A tryptophan on a helix, with leucines and a valine nearby, was the landmark of this site on the eIF-4F 25 kDa subunit, the mRNA cap-binding protein, from Schizophora flies.

Target sequence: MASAQVQSFDIMKQQDQQHQLNSIHKHHHHHEGVPLESNSPEPIDEEIYQVEYKHPLEHVWTLWYLENDRTKHWKDMLNEITEIDSVETFWSLYHTIKTPAELKIGCDYSVFKKGIKPMWEDEANIKGGRWLVTVSKSAKAELDQIWLDILLLMVGQNFEYSDEICGAVINIRNKSNKISVWTANGSNEMAILEIGQKLKILLHLQSHSLQYQLHSDAMSKFNSGVKSVYTL

Starting minibinder, 84 residues: MSEELIRELEELMRLVEEERREEAKELLRKMIRKYRAEGKKATVFLAEALLSFIELSPPSGSPESQKQFIAYIVSRYGPEVAKE

The two are predicted to dock like this:
């Protein structure tokens, strides 16, 4: 773990890693032309700059919320809530909404790359699958921890194959809760295994079954149960 | 990037690993003041992004995920820093 962090900093010296950062469009240009006083008191200036500046993420993500509410028409159960495009917006949203442990049974949160609906029928998802973690109902603190950690790893592009990530879903259900990470290409074994292995190690899931399931298997009405293609 | 900045980022990672959140924020505030005085605008922007992340994060986040996100921020803004 410590050597991986040092290697990350060393990679920042290399030209190849810098190409990814150079492709990011600037969203701020008012701050560079006017330096604040070099000797000025920092607390007020720092607070002003932090509030005024947003630090863009690599991708824009969309938060969705599903509530199983019998008073609603079925098409109104899934709600697109907001977009997440910066470090600041991510935390503002996280602090505003309920944690997974606070949600009612039957509710979902979904965080997907902008333009991908959190539905297996979406063009980006239909050939893909998901890594699935089941969390017992009694493990509320663990549920919230795993969910936040997945969001951080996903939004922070912390997988070698982050381009394969479509989004993450958390399902609050009666028997157990489920957290899943959706990937785009169910035949891309290298990406699937890299993502799953990193999830297992970084989230300390050694005591959990981490299973990969194709969405196409869940679409088939002739399957009596969803078969796992990979188990870690 | 300079050896000094690398050592500061390594110290930041150690503080995050040890869950020493207030010390991590103070290190970043010192870095911002120092590099602003030196006119290193890209380095200030990097340190501000890191400070925003740590200040706004809940204490419940795991050190591993926080360190990975910090590495992401460093990687994202590092090329401009390297020009300084």

Every structure and binding outcome here came from computation, not experiment. The binder faced that tryptophan, target W91, and its surroundings with helix 3, helix 4 and the loop between them. Each design was built on and compared with the baseline, the best sequence up to that point.

## Design 1: F45K+L56M

In binder helix 3, F45 rested on target H55, while L56 lay against target E88 and W91 and made a backbone hydrogen bond with H95. F45K+L56M was predicted to destabilize the complex. No reliable pose emerged, and the effects of the two replacements could not be separated.

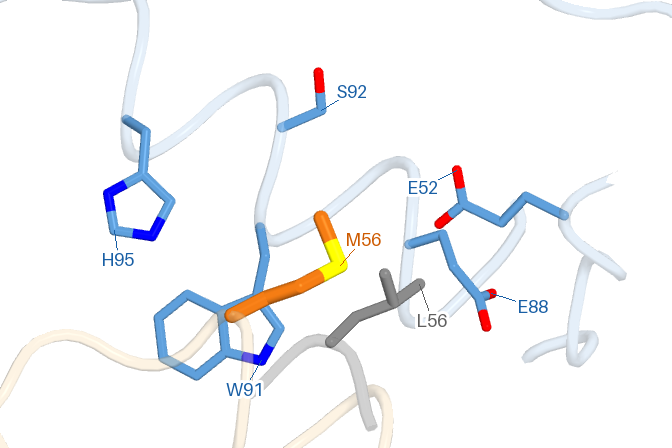
L56M near target E88, W91 and H95, with the old side chain gray, the new one orange and target residues blue. Here and below, any dashes link polar atoms that lie close in one sampled model; a bond that most other predictions lack is treated as absent in the text.

## Design 2: R76K

R76, in binder helix 4, hydrogen-bonded to the backbone of target P56 and L57 and formed a salt bridge with E58. With R76K, the modelled binder gripped the target about the same. In a shifted pose, lysine lost the backbone bonds but still touched L57 and paired with E58, which apparently sufficed. The baseline kept arginine.

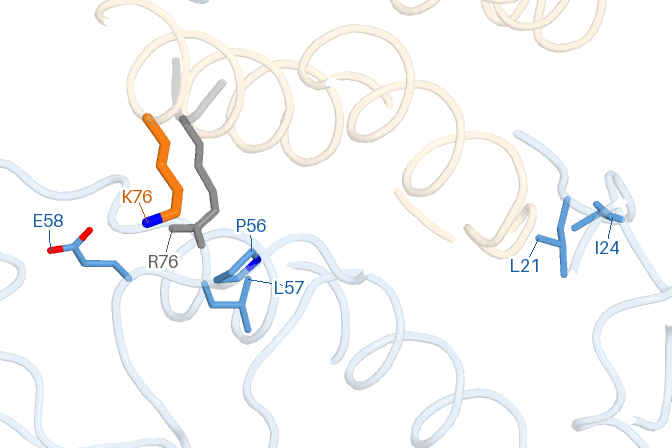
R76K beside target P56, L57 and E58.

## Design 3: S65N

S65, early in binder helix 4, hydrogen-bonded to target D149 and touched L152. The computed verdict on S65N was greatly reduced binding. The binder could not be placed with confidence. A larger polar amide may have been a poor match for this partly hydrophobic spot.

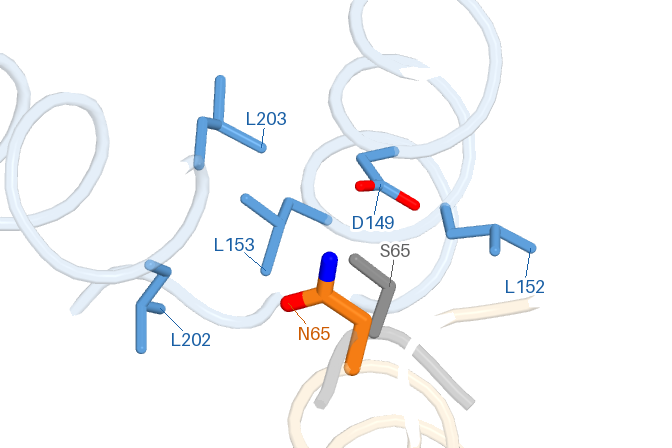
S65N among target D149, L152 and L153.

## Design 4: F69I

F69, in binder helix 4, covered target L152, V155 and G156. F69I destabilized the predicted complex and left the pose uncertain. A shorter, branched side chain probably could not cover that patch as the flat ring had.

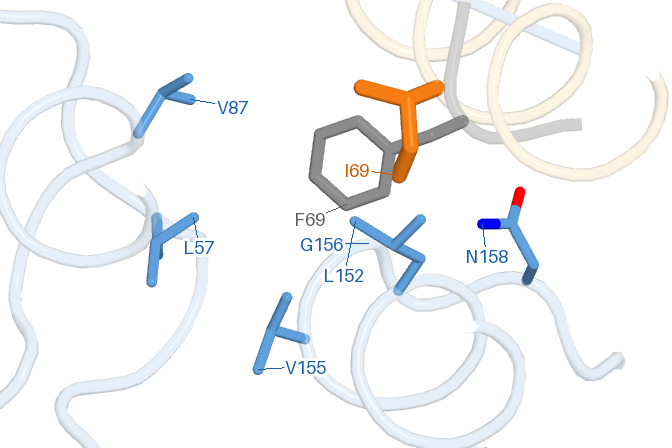
F69I facing target L152, V155 and G156.

## Design 5: F69Y+R76K

This pair added a hydroxyl to the binder ring over target L152, V155 and G156, and exchanged the arginine that held target P56, L57 and E58. With F69Y+R76K, the binder was expected to grip far worse. No dependable pose was found. Since R76K alone had changed little, suspicion fell on the tyrosine or on the combination.

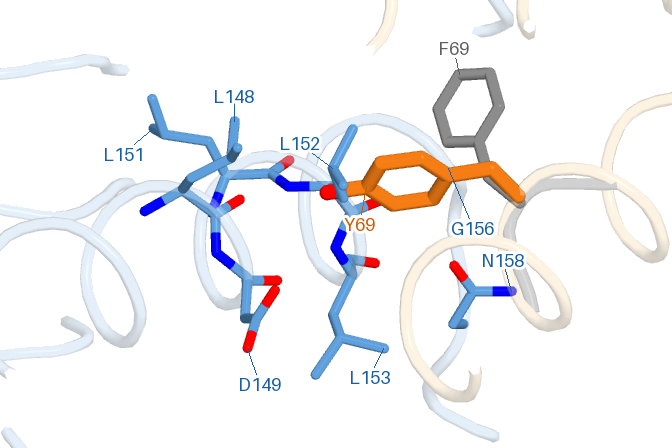
F69Y laid onto the earlier design's pose, near target L152, L153 and G156.

## Design 6: E48K

E48, in binder helix 3, only grazed target Y49 and H55. The verdict on E48K was reduced predicted binding. The model gave no trustworthy placement, and the faint original contacts did not explain the cost of reversing the charge.

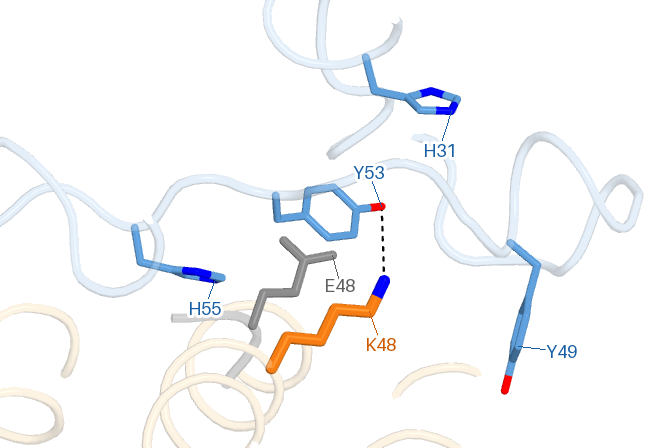
E48K near target Y49, Y53 and H55.

## Design 7: F69Y

Here only the binder ring against target L152, V155 and G156 was replaced. F69Y strongly destabilized the modelled complex, with no help from R76K. The pose was unresolved, but a plausible reason was the cost of burying a hydroxyl against a nonpolar surface without a hydrogen-bond partner.

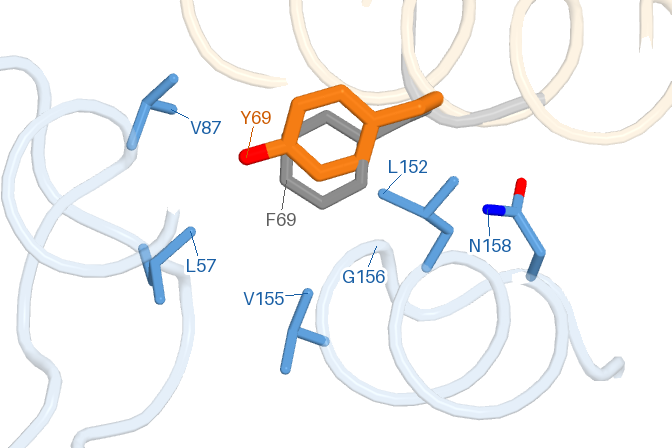
F69Y with target V87, L152, V155 and G156.

## Design 8: G61V

G61, in the binder's connecting loop, brushed target Q145, L148 and D149. With G61V, the binder was predicted to grip far better. Valine settled against target W91 and L152, probably burying hydrophobic surface that glycine had left open. That seemed to outweigh the loss of binder S62's hydrogen bond to target D149 and binder S65's packing against target D149 and L152. G61V entered the baseline.

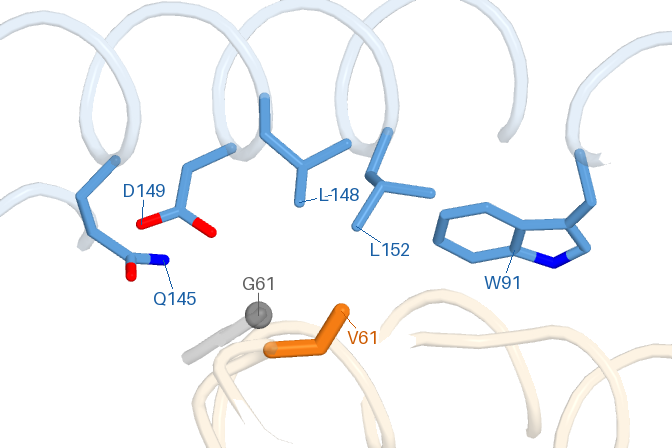
G61V among target W91, L148, D149 and L152.

## Design 9: E64R

E64, near the start of binder helix 4, hydrogen-bonded to target H204. The computed verdict on E64R was reduced binding. The pose shifted, and arginine lay against target L202 and H204, hydrogen-bonding to H204 and the L202 backbone. These added contacts did not account for the decline.

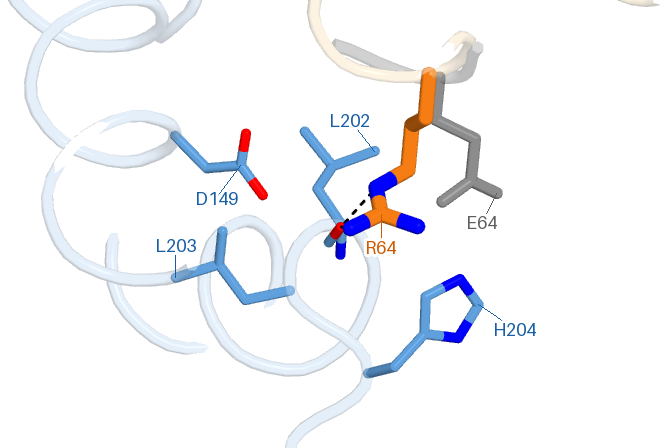
E64R beside target L202, L203 and H204.

## Design 10: F53P

F53, in binder helix 3, nestled among target V87, W91 and L152. F53P was predicted to destabilize the complex severely. In a shifted pose, proline reached only V87. Binder F69 gained contact with target V87, but binder V61 lost target L152. Removing the ring likely hollowed out the hydrophobic center, and proline may also have distorted the helix.

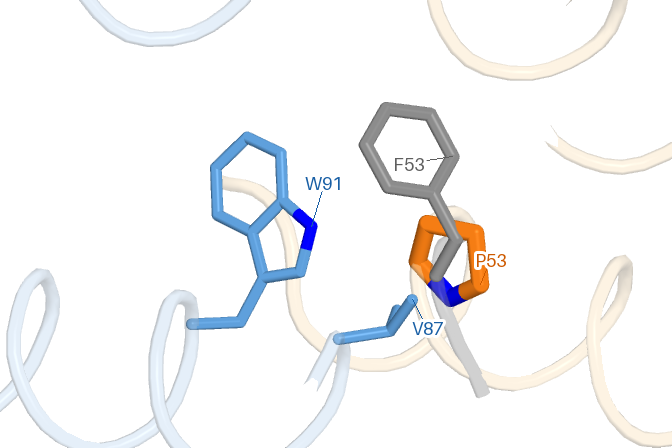
F53P with target V87 and W91, the old binder laid onto the new pose.

## Design 11: S75R

S75, in binder helix 4, had no lasting contact with the target. With S75R, the modelled binder gripped better. Arginine hydrogen-bonded to the backbone of target G156 and Q157, presumably because it could reach carbonyls too distant for serine. The pose shifted, and binder R76 lost its salt bridge to target E58. S75R joined G61V in the baseline.

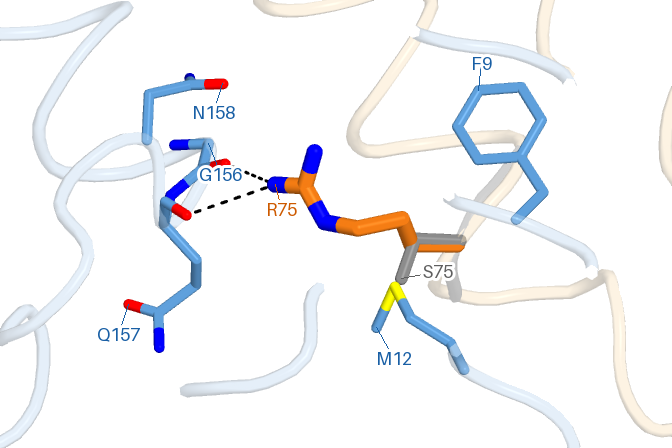
S75R near target G156, Q157 and N158, the old binder laid onto the new pose.

## Design 12: S65E

In this baseline, binder S65 retained just its hydrogen bond to target D149. The verdict on S65E was sharply reduced predicted binding. The binder took a different pose, in which glutamate found no consistent partner. Repulsion from the similarly charged D149 was a likely cause.

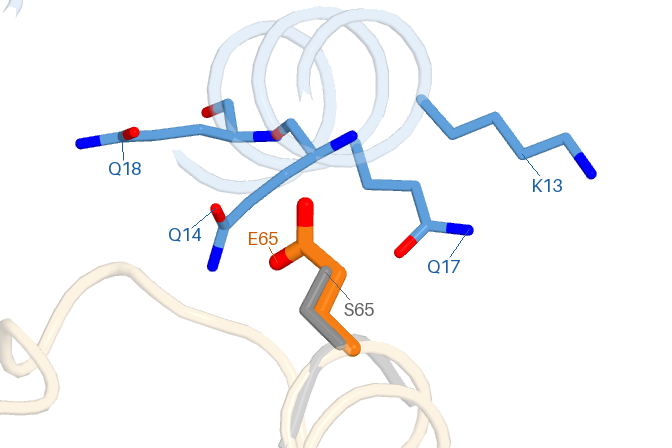
S65E with target K13, Q14, Q17 and Q18, the old binder laid onto the new pose.

## Design 13: S65T

S65T added a methyl group to the binder serine bonded to target D149. It left the computed stability of the complex essentially unchanged. Threonine kept the bond and pressed against target D149 and L152, but the pose shifted and binder V61 came off target W91. Gain and loss may have cancelled, and the baseline kept serine.

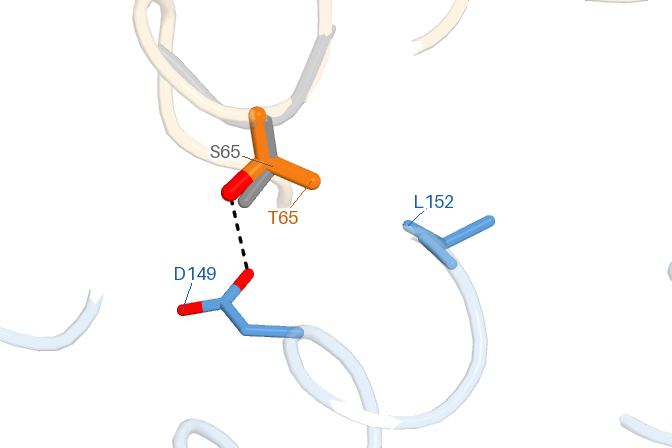
S65T beside target D149 and L152.

## Design 14: A49L

A49, in binder helix 3, sat against target H55. With A49L, the binder was expected to grip far worse. No convincing pose remained. Leucine probably needed more room than this close approach allowed.

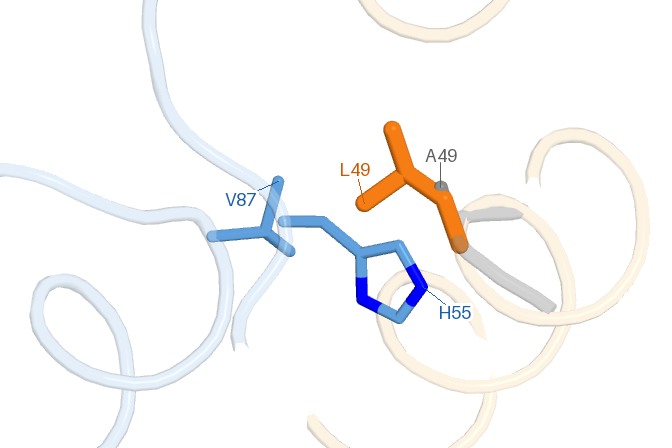
A49L laid onto the earlier design's pose, near target H55 and V87.

## Design 15: F69Q

F69Q put an amide in place of the binder ring on target L152, V155 and G156. The computed verdict was greatly reduced binding. Glutamine held no stable contact, and the pose shifted. Binder Q68, R75 and R76 also lost contacts with target L153, G156 and E58, respectively. Together with the isoleucine and tyrosine results, this suggested that a nonpolar ring anchored helix 4.

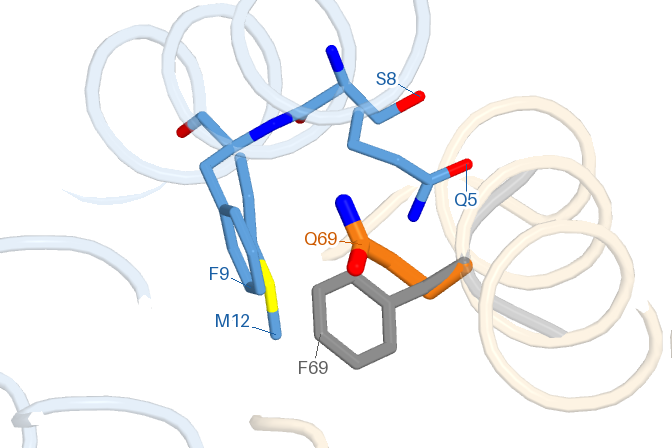
F69Q with target Q5, S8, F9 and M12, the old binder laid onto the new pose.

## Design 16: Q68L

Q68, in binder helix 4, leaned on target L153 and L202. Q68L was predicted to stabilize the complex. Leucine touched only L202, so the benefit may have come from a better chemical match to that nonpolar neighbor. Q68L was carried into the baseline.

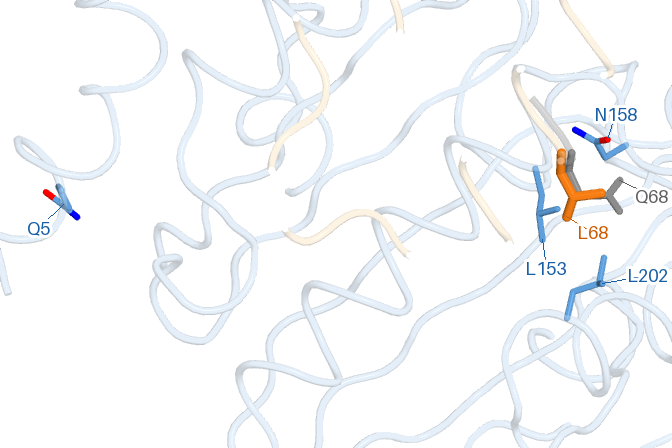
Q68L among target L153, N158 and L202.

## Design 17: E64D

E64D shortened the binder acid that hydrogen-bonded to target H204. With it, the modelled binder gripped about the same. Aspartate scarcely reached H204, while binder L68 gained contact with target N158. The hydrogen bond seemed either minor or readily offset, and the baseline kept glutamate.

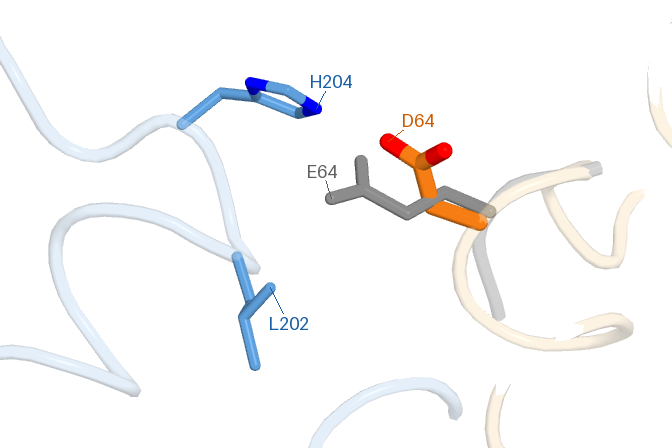
E64D near target L202 and H204.

## Design 18: E48T+S65M

Binder E48 now rested against target Y53, and binder S65 hydrogen-bonded to target D149. The verdict on E48T+S65M was improved predicted binding, and both replacements were kept. Threonine stayed on Y53 and added a hydrogen bond to target H55. Methionine traded the serine's bond for packing across target D149, L152 and L153.

Binder F45 gained a backbone hydrogen bond with target H55 and contact with P56, and binder R76 bonded to the target L57 backbone, while binder S57 left target W91. Either replacement, or both, could have produced the gain.

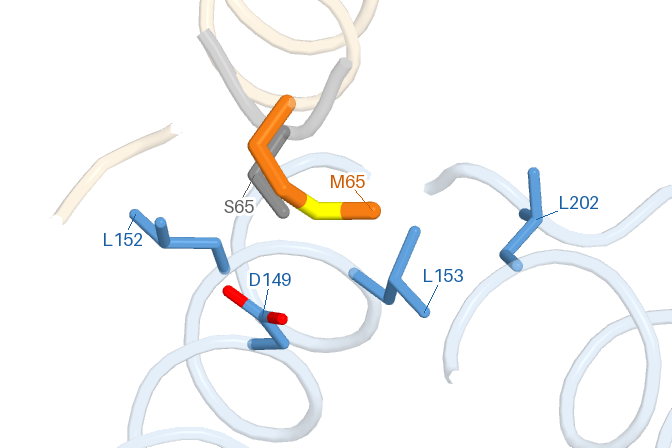
S65M among target D149, L152, L153 and L202.

## What the predictions favored

The best design carried E48T+G61V+S65M+Q68L+S75R. It ranked far above the start in predicted binding, with a confidently modelled interface.

Final sequence: MSEELIRELEELMRLVEEERREEAKELLRKMIRKYRAEGKKATVFLATALLSFIELSPPSVSPEMQKLFIAYIVRRYGPEVAKE

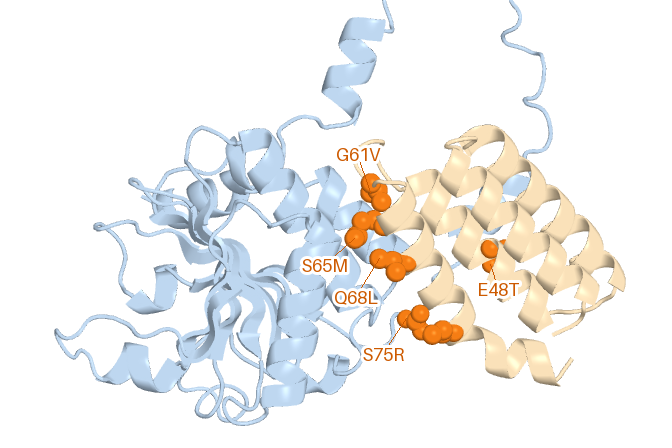
The whole final complex, with the target pale blue, the binder pale orange and side chains that differ from the start as orange spheres.

The predictions favored a hydrophobic center over target W91 and L152. Binder F53, L56, P58 and V61 surrounded the tryptophan, and valine in place of glycine at 61 gave the one large gain. Over target L152, V155 and G156, binder position 69 did best as phenylalanine. Position 68 preferred leucine to glutamine beside target L202. Position 65 accepted a small hydroxyl side chain or, together with T48, a flexible nonpolar methionine.

Around that center, the models favored hydrogen bonds to the target's loop backbone, supplied by the long side chains of binder Y72, R75, R76 and Y77. Target H55 was met by binder F45, T48 and a small A49. Lysine at binder position 76 and aspartate at 64 were tolerated without predicted benefit.

The binder replacements to avoid, by these predictions, were proline at 53, a bulky leucine at 49, asparagine or glutamate at 65, and tyrosine, glutamine or isoleucine at 69. Reversing the charge at 48 or 64 was also disfavored, as was the pair F45K+L56M.